# Reading a minibinder interface on Cystatin B2

A tryptophan sits in a loop of Cystatin B2, a Calyptratae member of the cystatin family of cysteine protease inhibitors. Its broad ring offers a binder both a nonpolar surface and a hydrogen-bond donor. The site also includes a short valine-cysteine-glycine loop, the adjoining strands, and a stretch rich in glycine, proline and arginine near the N terminus.

The target sequence is: MTEEIQQRRPIRPGGRTPITDLTDVEVTLNKSLLKLAAGEGPTFKIANIHSATKQIVCGSRTEINADLTNGVGETKEYRVIIWSQPWLPDGIQVTFQCEGEPEIVRKHSP

The starting design is an 84-residue helical minibinder: QSQEELDEILEKFMYKMMQKLSLEEKEFVTKEMNYIMEELYEELEIELEKVDDEEAEMKLFKKYFNLMMKDAKIMVKEAKKLFQ

Backbone model:
């Protein structure tokens, strides 16, 4: 059954699209992780990035599925949400979600 | 032409528009546009369920892209009136 052989470009609800160049995602996530580690934390290192999506809202919202290593060497899978409104002073909001743990929300400057 | 191209245009437009505003104006427009864009994307999702070909889907996306651009310009005008 091959009813739609051509490769469709999905229009995603809310304008969310996959990011194909994960190198740029790694750079962006690392910048946020460094700023948070210098402030309130948490302290994470990227072990691997599995996938990411971008959504243009008022600003941009990047959702990242990644393995992050904490300060005691434990590596866990996180959903990281970076909501960037770079025209505001604390316009970058980073949310860390891991199954079985409370959500962590932080803000930092652009 | 593509969703990705329209997204880039919208992102750049919003950023450039906001750079011209005072902090109070940025905060106002940001708050209003957060609400407006969420509402418009919800409407778009409903309309997309009513069509099933790529051309119709792209026309809907372009329609709502233009509405977002228009509403952003309106909110800037309202912010200028409110804080000037």
């Amino acid at each position: 059954m091959t009813e739609e052989i051509q490769q469709r470009r999905p229009i995603r609800p809310g304008g969310r699209t996959p990011i194909t160049d994960l190198t740029d995602v790694e750079v962006t996530l690392n910048k946020s992780l460094l700023k948070l580690a210098a402030g309130e934390g948490p302290t994470f290192k990227i072990a691997n990035i599995h996938s990411a999506t971008k959504q243009i809202v008022c600003g941009s919202r990047t959702e990242i599925n990644a393995d992050l290593t904490n300060g005691v060497g434990e590596t866990k899978e996180y959903r990281v949400i970076i909501w960037s409104q770079p025209w505001l002073p604390d316009g970058i909001q980073v949310t860390f979600q891991c199954e079985g743990e409370p959500e962590i929300v932080r803000k930092h400057s652009p | 032409q593509s969703q990705e191209e329209l997204d880039e245009i919208l992102e750049k437009f919003m950023y450039k528009m906001m750079q011209k505003l005072s902090l109070e104006e940025k905060e106002f427009v940001t708050k209003e546009m957060n609400y407006i864009m969420e509402e418009l994307y919800e409407e778009l999702e409903i309309e997309l369920e009513k069509v099933d070909d790529e051309e119709a889907e792209m026309k809907l996306f372009k329609k709502y892209f233009n509405l977002m651009m228009k509403d952003a310009k309106i909110m800037v005008k309202e912010a200028k009136k409110l804080f000037q």

Every structure and outcome here is a prediction, and none comes from a measurement.

In the starting model, binder helix 1 runs past target I56 toward the tryptophan, W87. Helix 2 reaches from that loop across target V57 and C58 to the N-terminal stretch, which helix 3 also meets. Each candidate makes a substitution in the incumbent, the best binder so far, and is compared with it.

## K26R

Arginine in place of lysine at position 26, in helix 2, is predicted to improve binding. Both side chains lie against target W87 and hydrogen-bond to its backbone, so the contacts alone do not explain the gain. Arginine's flat guanidinium group may suit the ring better, or offer better hydrogen-bond geometry. K26R is carried forward.

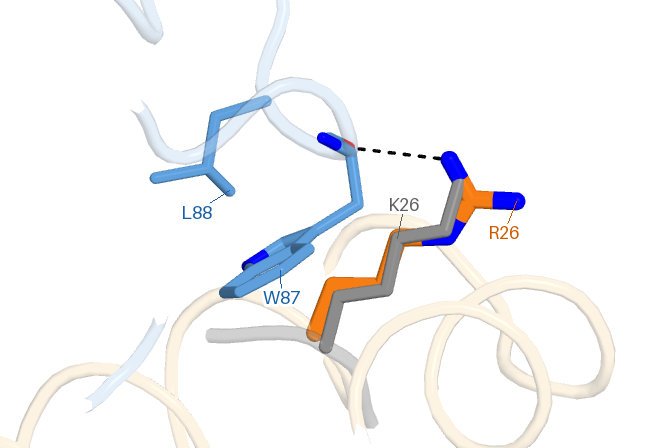
K26R is shown beside target W87 and L88, with the old side chain in gray, the new one in orange and target residues in blue. Dashes in these pictures mark polar contacts in a single prediction; a bond that most other predictions lack is treated as absent in the text.

## D7Q

The helix 1 substitution D7Q scores below the incumbent. Aspartate rests against target I56; glutamine keeps that contact and also reaches target G15, hydrogen-bonding to its backbone. Elsewhere, however, binder Q3 and F61 lose contact with target I11. That rearrangement, or the missing negative charge, may outweigh the added bond. The binder keeps D7.

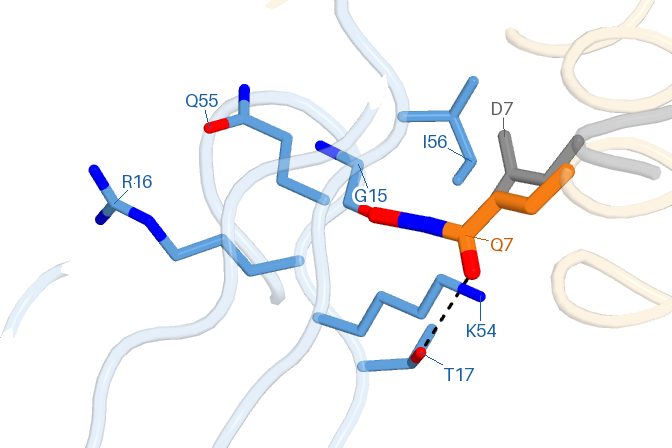
D7Q is shown with target G15 to T17 and K54 to I56.

## F61R

With F61R in helix 3, the candidate underperforms in silico. Phenylalanine meets target I11, a natural pairing of nonpolar side chains, whereas arginine only grazes target G14 and G15. Binder Q3 also leaves target I11, and binder E45 leaves target P13. A charged group without an evident partner is probably a poor exchange for the ring, and F61 stays.

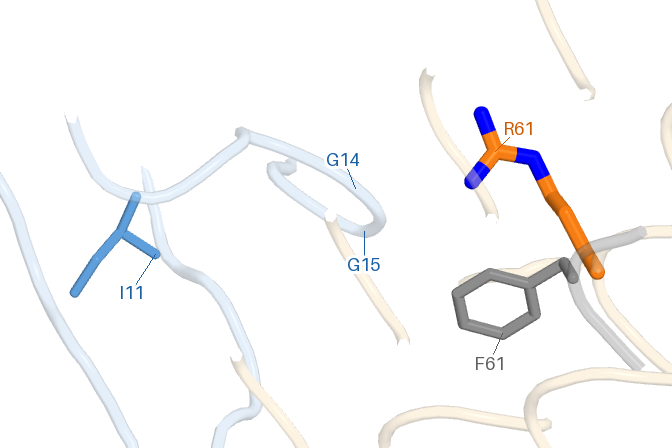
Target I11, G14 and G15 are drawn around F61R.

## M14I

M14I, in helix 1, scores about level with the incumbent. Methionine only brushes target C58, while isoleucine settles against both C58 and W87. Target P13 also trades its contact with binder E45 for binder Q3 and F61. Closer nonpolar contact at position 14 brings no evident net benefit, and the substitution is not kept.

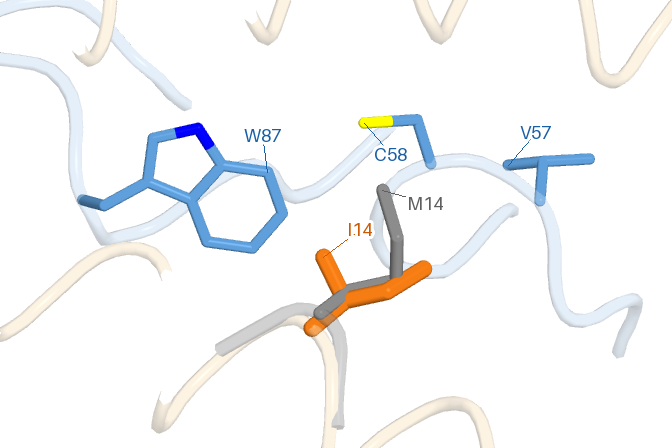
M14I appears with target V57, C58 and W87.

## N34L

Placing leucine at position 34 of helix 2 is predicted to impair binding. Asparagine lies against target W83 and hydrogen-bonds to target Q85. Leucine, similar in size but without the amide, contacts target V57 and C58 instead. Binder T30 gains contact with target C58 and Q85, which apparently does not repay the loss of asparagine's partners. N34 remains.

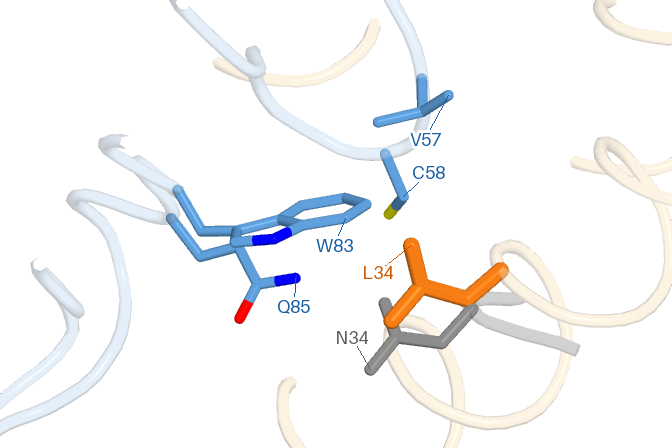
N34L is drawn among target V57, C58, W83 and Q85.

## Q3E

Near the start of helix 1, Q3E scores below the incumbent. The side chain keeps nearly the same shape but becomes negative, and its contact moves from target I11 to P13. Binder E45 meanwhile gives up target P13 for a salt bridge with target R12. The cost may come from placing a charge against a nonpolar part of the loop. Q3 is retained.

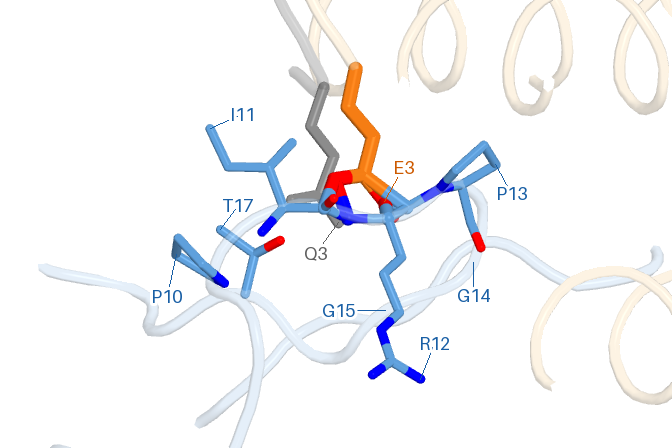
Q3E is shown alongside target P10 to G15 and T17.

## R26G

R26G, in helix 2, is predicted to impair binding severely. Arginine's hydrogen bond to the backbone of target W87 disappears, along with its close fit against that residue, and glycine makes only faint contact with target W87 and L88. Farther away, binder Q3 and D7 gain hydrogen bonds to target T17, while binder Q3 and F61 lose target I11. The lost hold on the tryptophan loop is the likeliest cause, and glycine may also destabilize the helix. R26 stays.

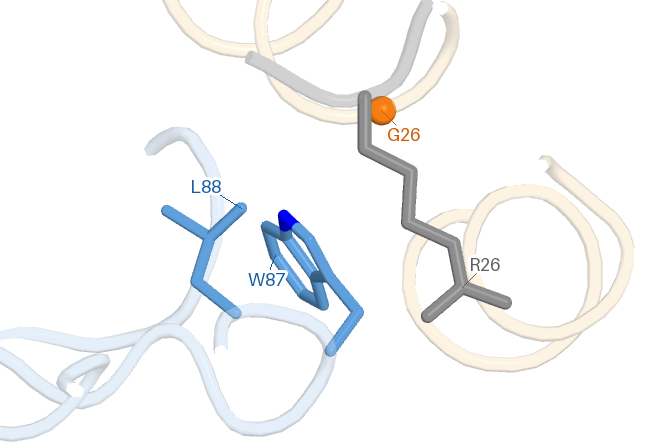
R26G is pictured next to target W87 and L88.

## E11H

Histidine at position 11 of helix 1 leaves predicted binding essentially unchanged. Glutamate forms a salt bridge with target K54 and touches target I56; histidine keeps only the I56 contact. Binder Y15 gains contact with target W87, and binder M58 with target I11. Either these compensate or the salt bridge contributes little, as is common when ion pairs are exposed to water. The incumbent keeps E11.

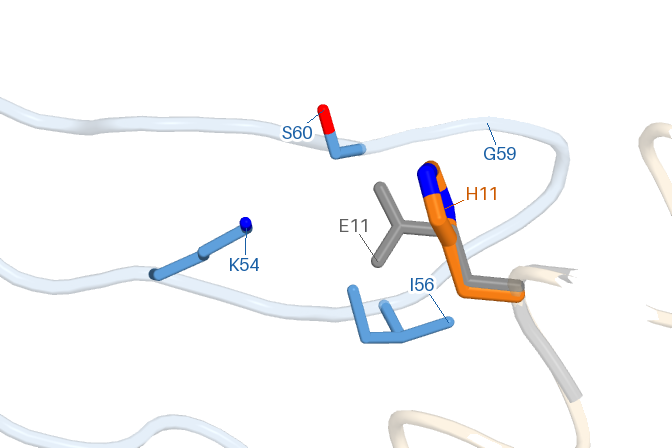
E11H appears with target K54, I56, G59 and S60.

## E54D

The candidate with E54D, in helix 3, performs much like the incumbent. Although binder E54 hydrogen-bonds to the backbone of target R9 in the starting model, it has no consistent partner in the incumbent. The shorter aspartate merely skims target R8. With the charge preserved and little contact at stake, a neutral result is plausible. E54D is not adopted.

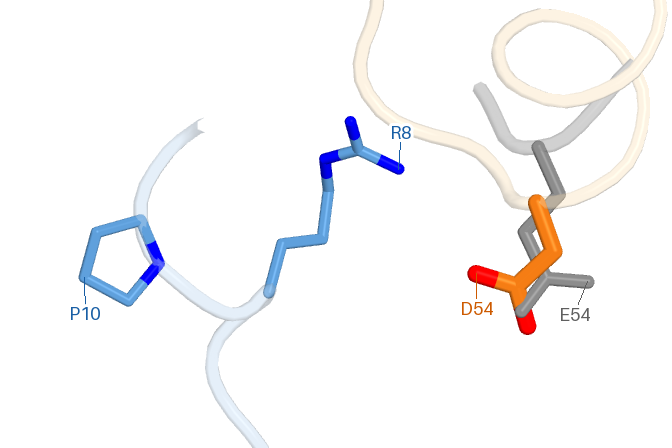
Target R8 and P10 are shown near E54D.

## E57K

Reversing a helix 3 charge with E57K underperforms in silico. Glutamate forms a salt bridge with target R9, while lysine lies against target I11 instead. The substitution removes an attraction and brings a positive charge near an arginine-rich stretch, and either could account for the decline. E57 is kept.

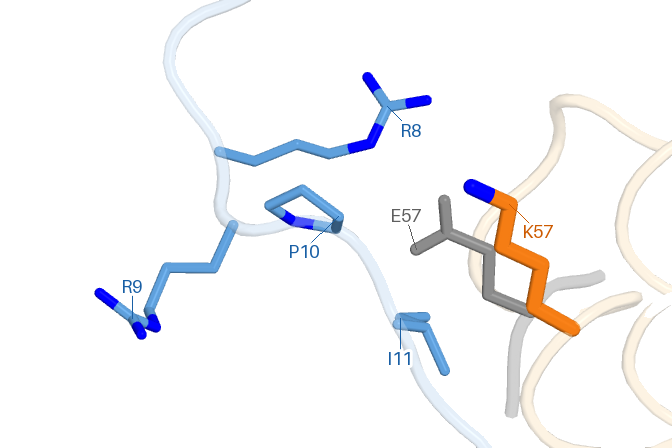
E57K is drawn with target R8, R9, P10 and I11.

## D7V

D7V, in helix 1, scores far below the incumbent. Valine keeps aspartate's contact with target I56 and adds target K54. Around it, binder E11 leaves target I56 and hydrogen-bonds to target S60, binder M14 reaches target W87, and binder Y41 reaches target Q55. As with D7Q, binder Q3 and F61 lose target I11.

Both replacements remove a negative charge near target K54, which may matter even without a direct salt bridge. Valine's branching close to the backbone is also unfavorable in a helix, possibly explaining the larger penalty. D7 again stays.

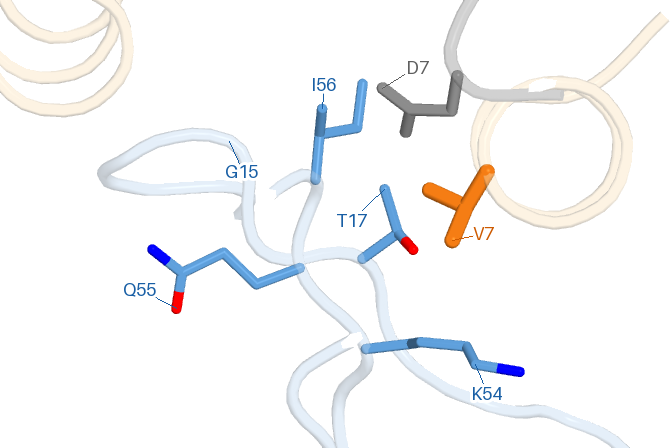
D7V is shown with target G15, T17 and K54 to I56.

## M14Q

Glutamine at position 14 of helix 1 outperforms the incumbent in silico. Where methionine makes only glancing contact with target C58, glutamine hydrogen-bonds to the backbone of target V57 and G59 and rests against target W87.

M14I is a useful comparison, because isoleucine also reaches W87 yet brings no gain. The hydrogen bonds are therefore the likely advantage. Short loops often leave backbone groups unpaired, and an amide can serve them as both donor and acceptor. M14Q joins K26R in the incumbent.

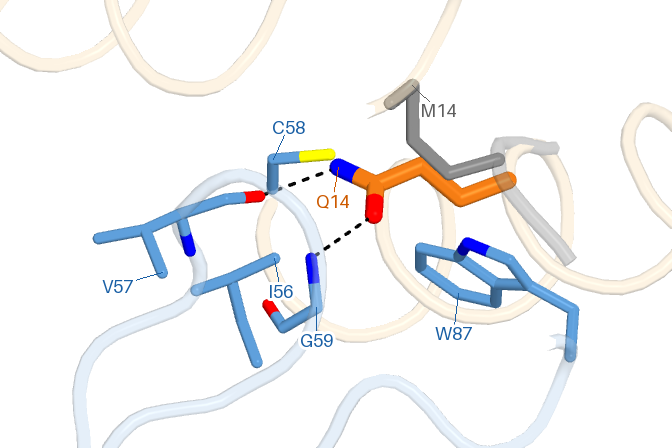
M14Q is pictured with target I56 to G59 and W87.

## M18L

The helix 1 substitution M18L is predicted to impair binding greatly. Methionine and leucine both contact target W87, and binder Y15 now does too, so the contacts do not explain the drop. Perhaps slender, flexible methionine fits the ring in a way that branched leucine cannot. M18 is retained.

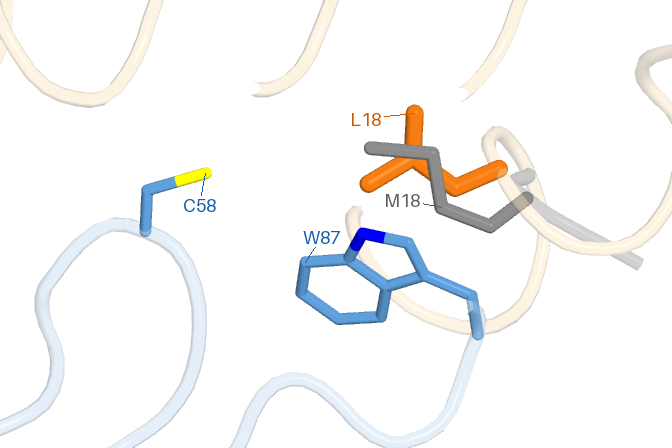
Target C58 and W87 are drawn beside M18L.

## Y41S

With Y41S in helix 2, the candidate scores below the incumbent. Tyrosine spans target G14, G15, Q55, I56 and V57 and hydrogen-bonds to the I56 backbone. Serine manages only a light touch on target Q55. It has a hydroxyl too, but seems to lack the reach for that bond and the surface to bridge the N-terminal stretch and the strand. Y41 stays.

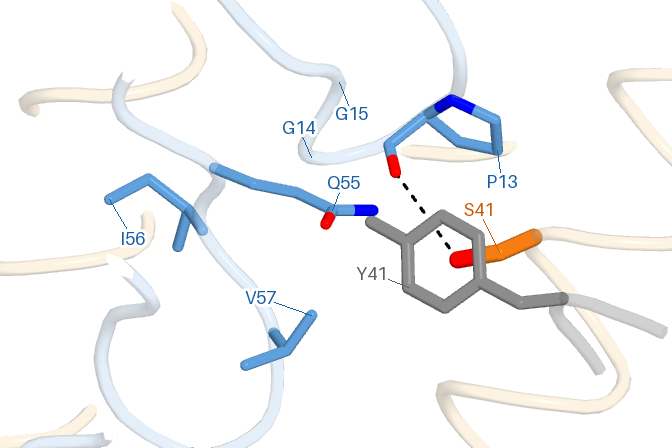
Y41S appears with target P13 to G15 and Q55 to V57.

## M33V

M33V, in helix 2, underperforms in silico. Either side chain contacts target C58, and with valine present binder T30 does as well. The neighboring binder N34, however, loses its hydrogen bond to target Q85. That bond also disappears in N34L, suggesting that it matters, although valine's shorter reach and poorer fit to a helix could contribute. The binder keeps M33.

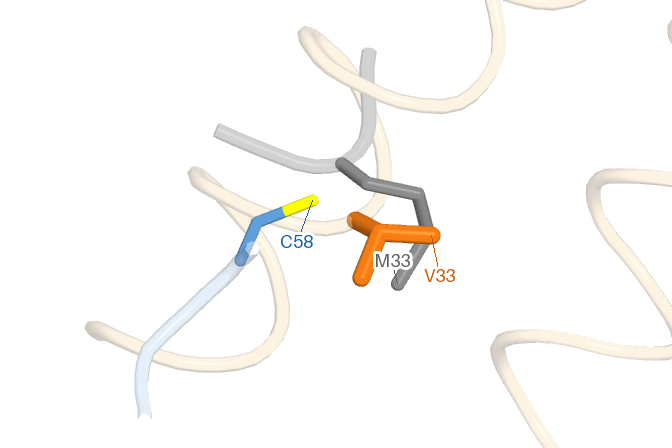
M33V is shown next to target C58.

## E38A

Trimming a helix 2 side chain with E38A makes no appreciable difference to predicted binding. Neither glutamate nor alanine engages the target consistently, which probably explains the tolerance. The incumbent is unchanged.

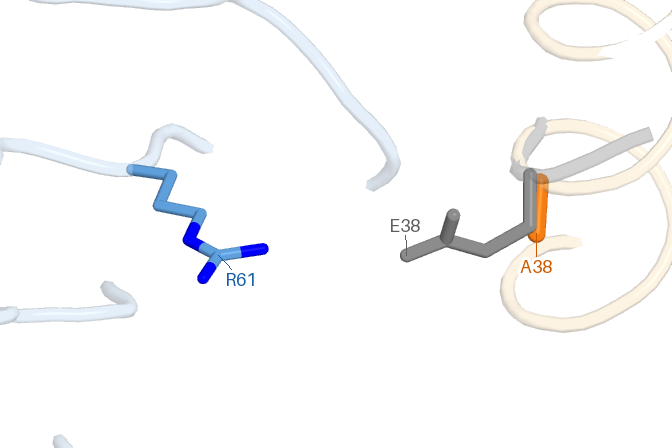
E38A is drawn with target R61.

## L23E

Early in helix 2, L23E is predicted to impair binding. Leucine sits against the nonpolar ring of target P89, which glutamate hardly reaches, and binder T30 loses contact with target L88. A carboxylate tends to stay in water, so it probably covers this edge of the tryptophan loop poorly. L23 remains.

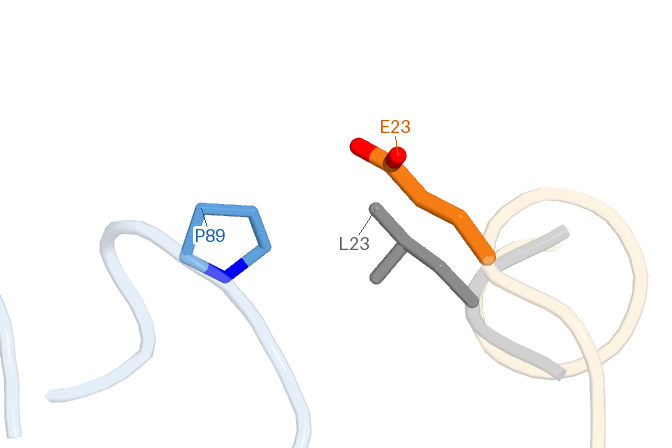
L23E is pictured beside target P89.

## K26R+M14Q

The best design overall carries K26R+M14Q. It scores far above the starting design, and its interface is predicted with confidence.

Its sequence is: QSQEELDEILEKFQYKMMQKLSLEEREFVTKEMNYIMEELYEELEIELEKVDDEEAEMKLFKKYFNLMMKDAKIMVKEAKKLFQ

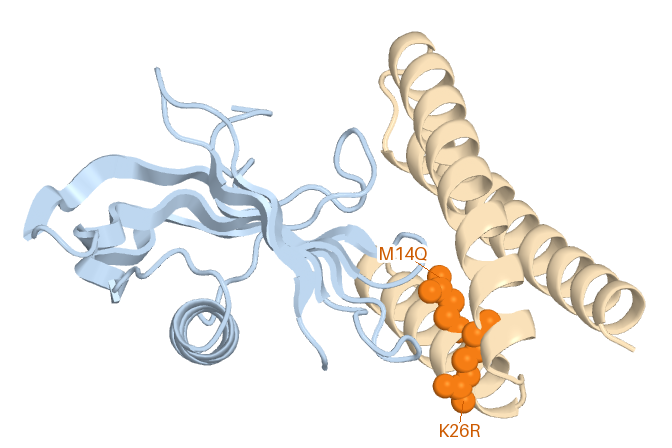
The whole final complex is shown with the target in pale blue, the binder in pale orange and the K26R+M14Q side chains as orange spheres.

## What this target wants from a binder

The predictions favor a close fit around the loop holding target W87. On the binder, that means arginine at 26 to bond with the loop backbone, methionine at 18 against the tryptophan, and a nonpolar side chain such as leucine at 23 against target P89.

They also favor amides where the target offers polar partners: binder Q14 for the backbone of target V57 and G59, and binder N34 for target Q85. Nearby, methionine is preferred at 33 and a large, hydrogen-bonding aromatic at 41. Toward the target's N-terminal stretch, the preferred binder residues are neutral Q3, acidic D7, nonpolar F61, and acidic E57 opposite target R9. Binder positions 11, 38 and 54 tolerate the replacements tried.

The substitutions most worth avoiding are R26G, D7V and M18L, followed by those that put charge against nonpolar patches, reverse the charge at 57 or remove existing hydrogen-bonding groups at 34 and 41. Added contact alone does not reliably help; the predictions favor side chains whose shape and polarity match the target groups they face.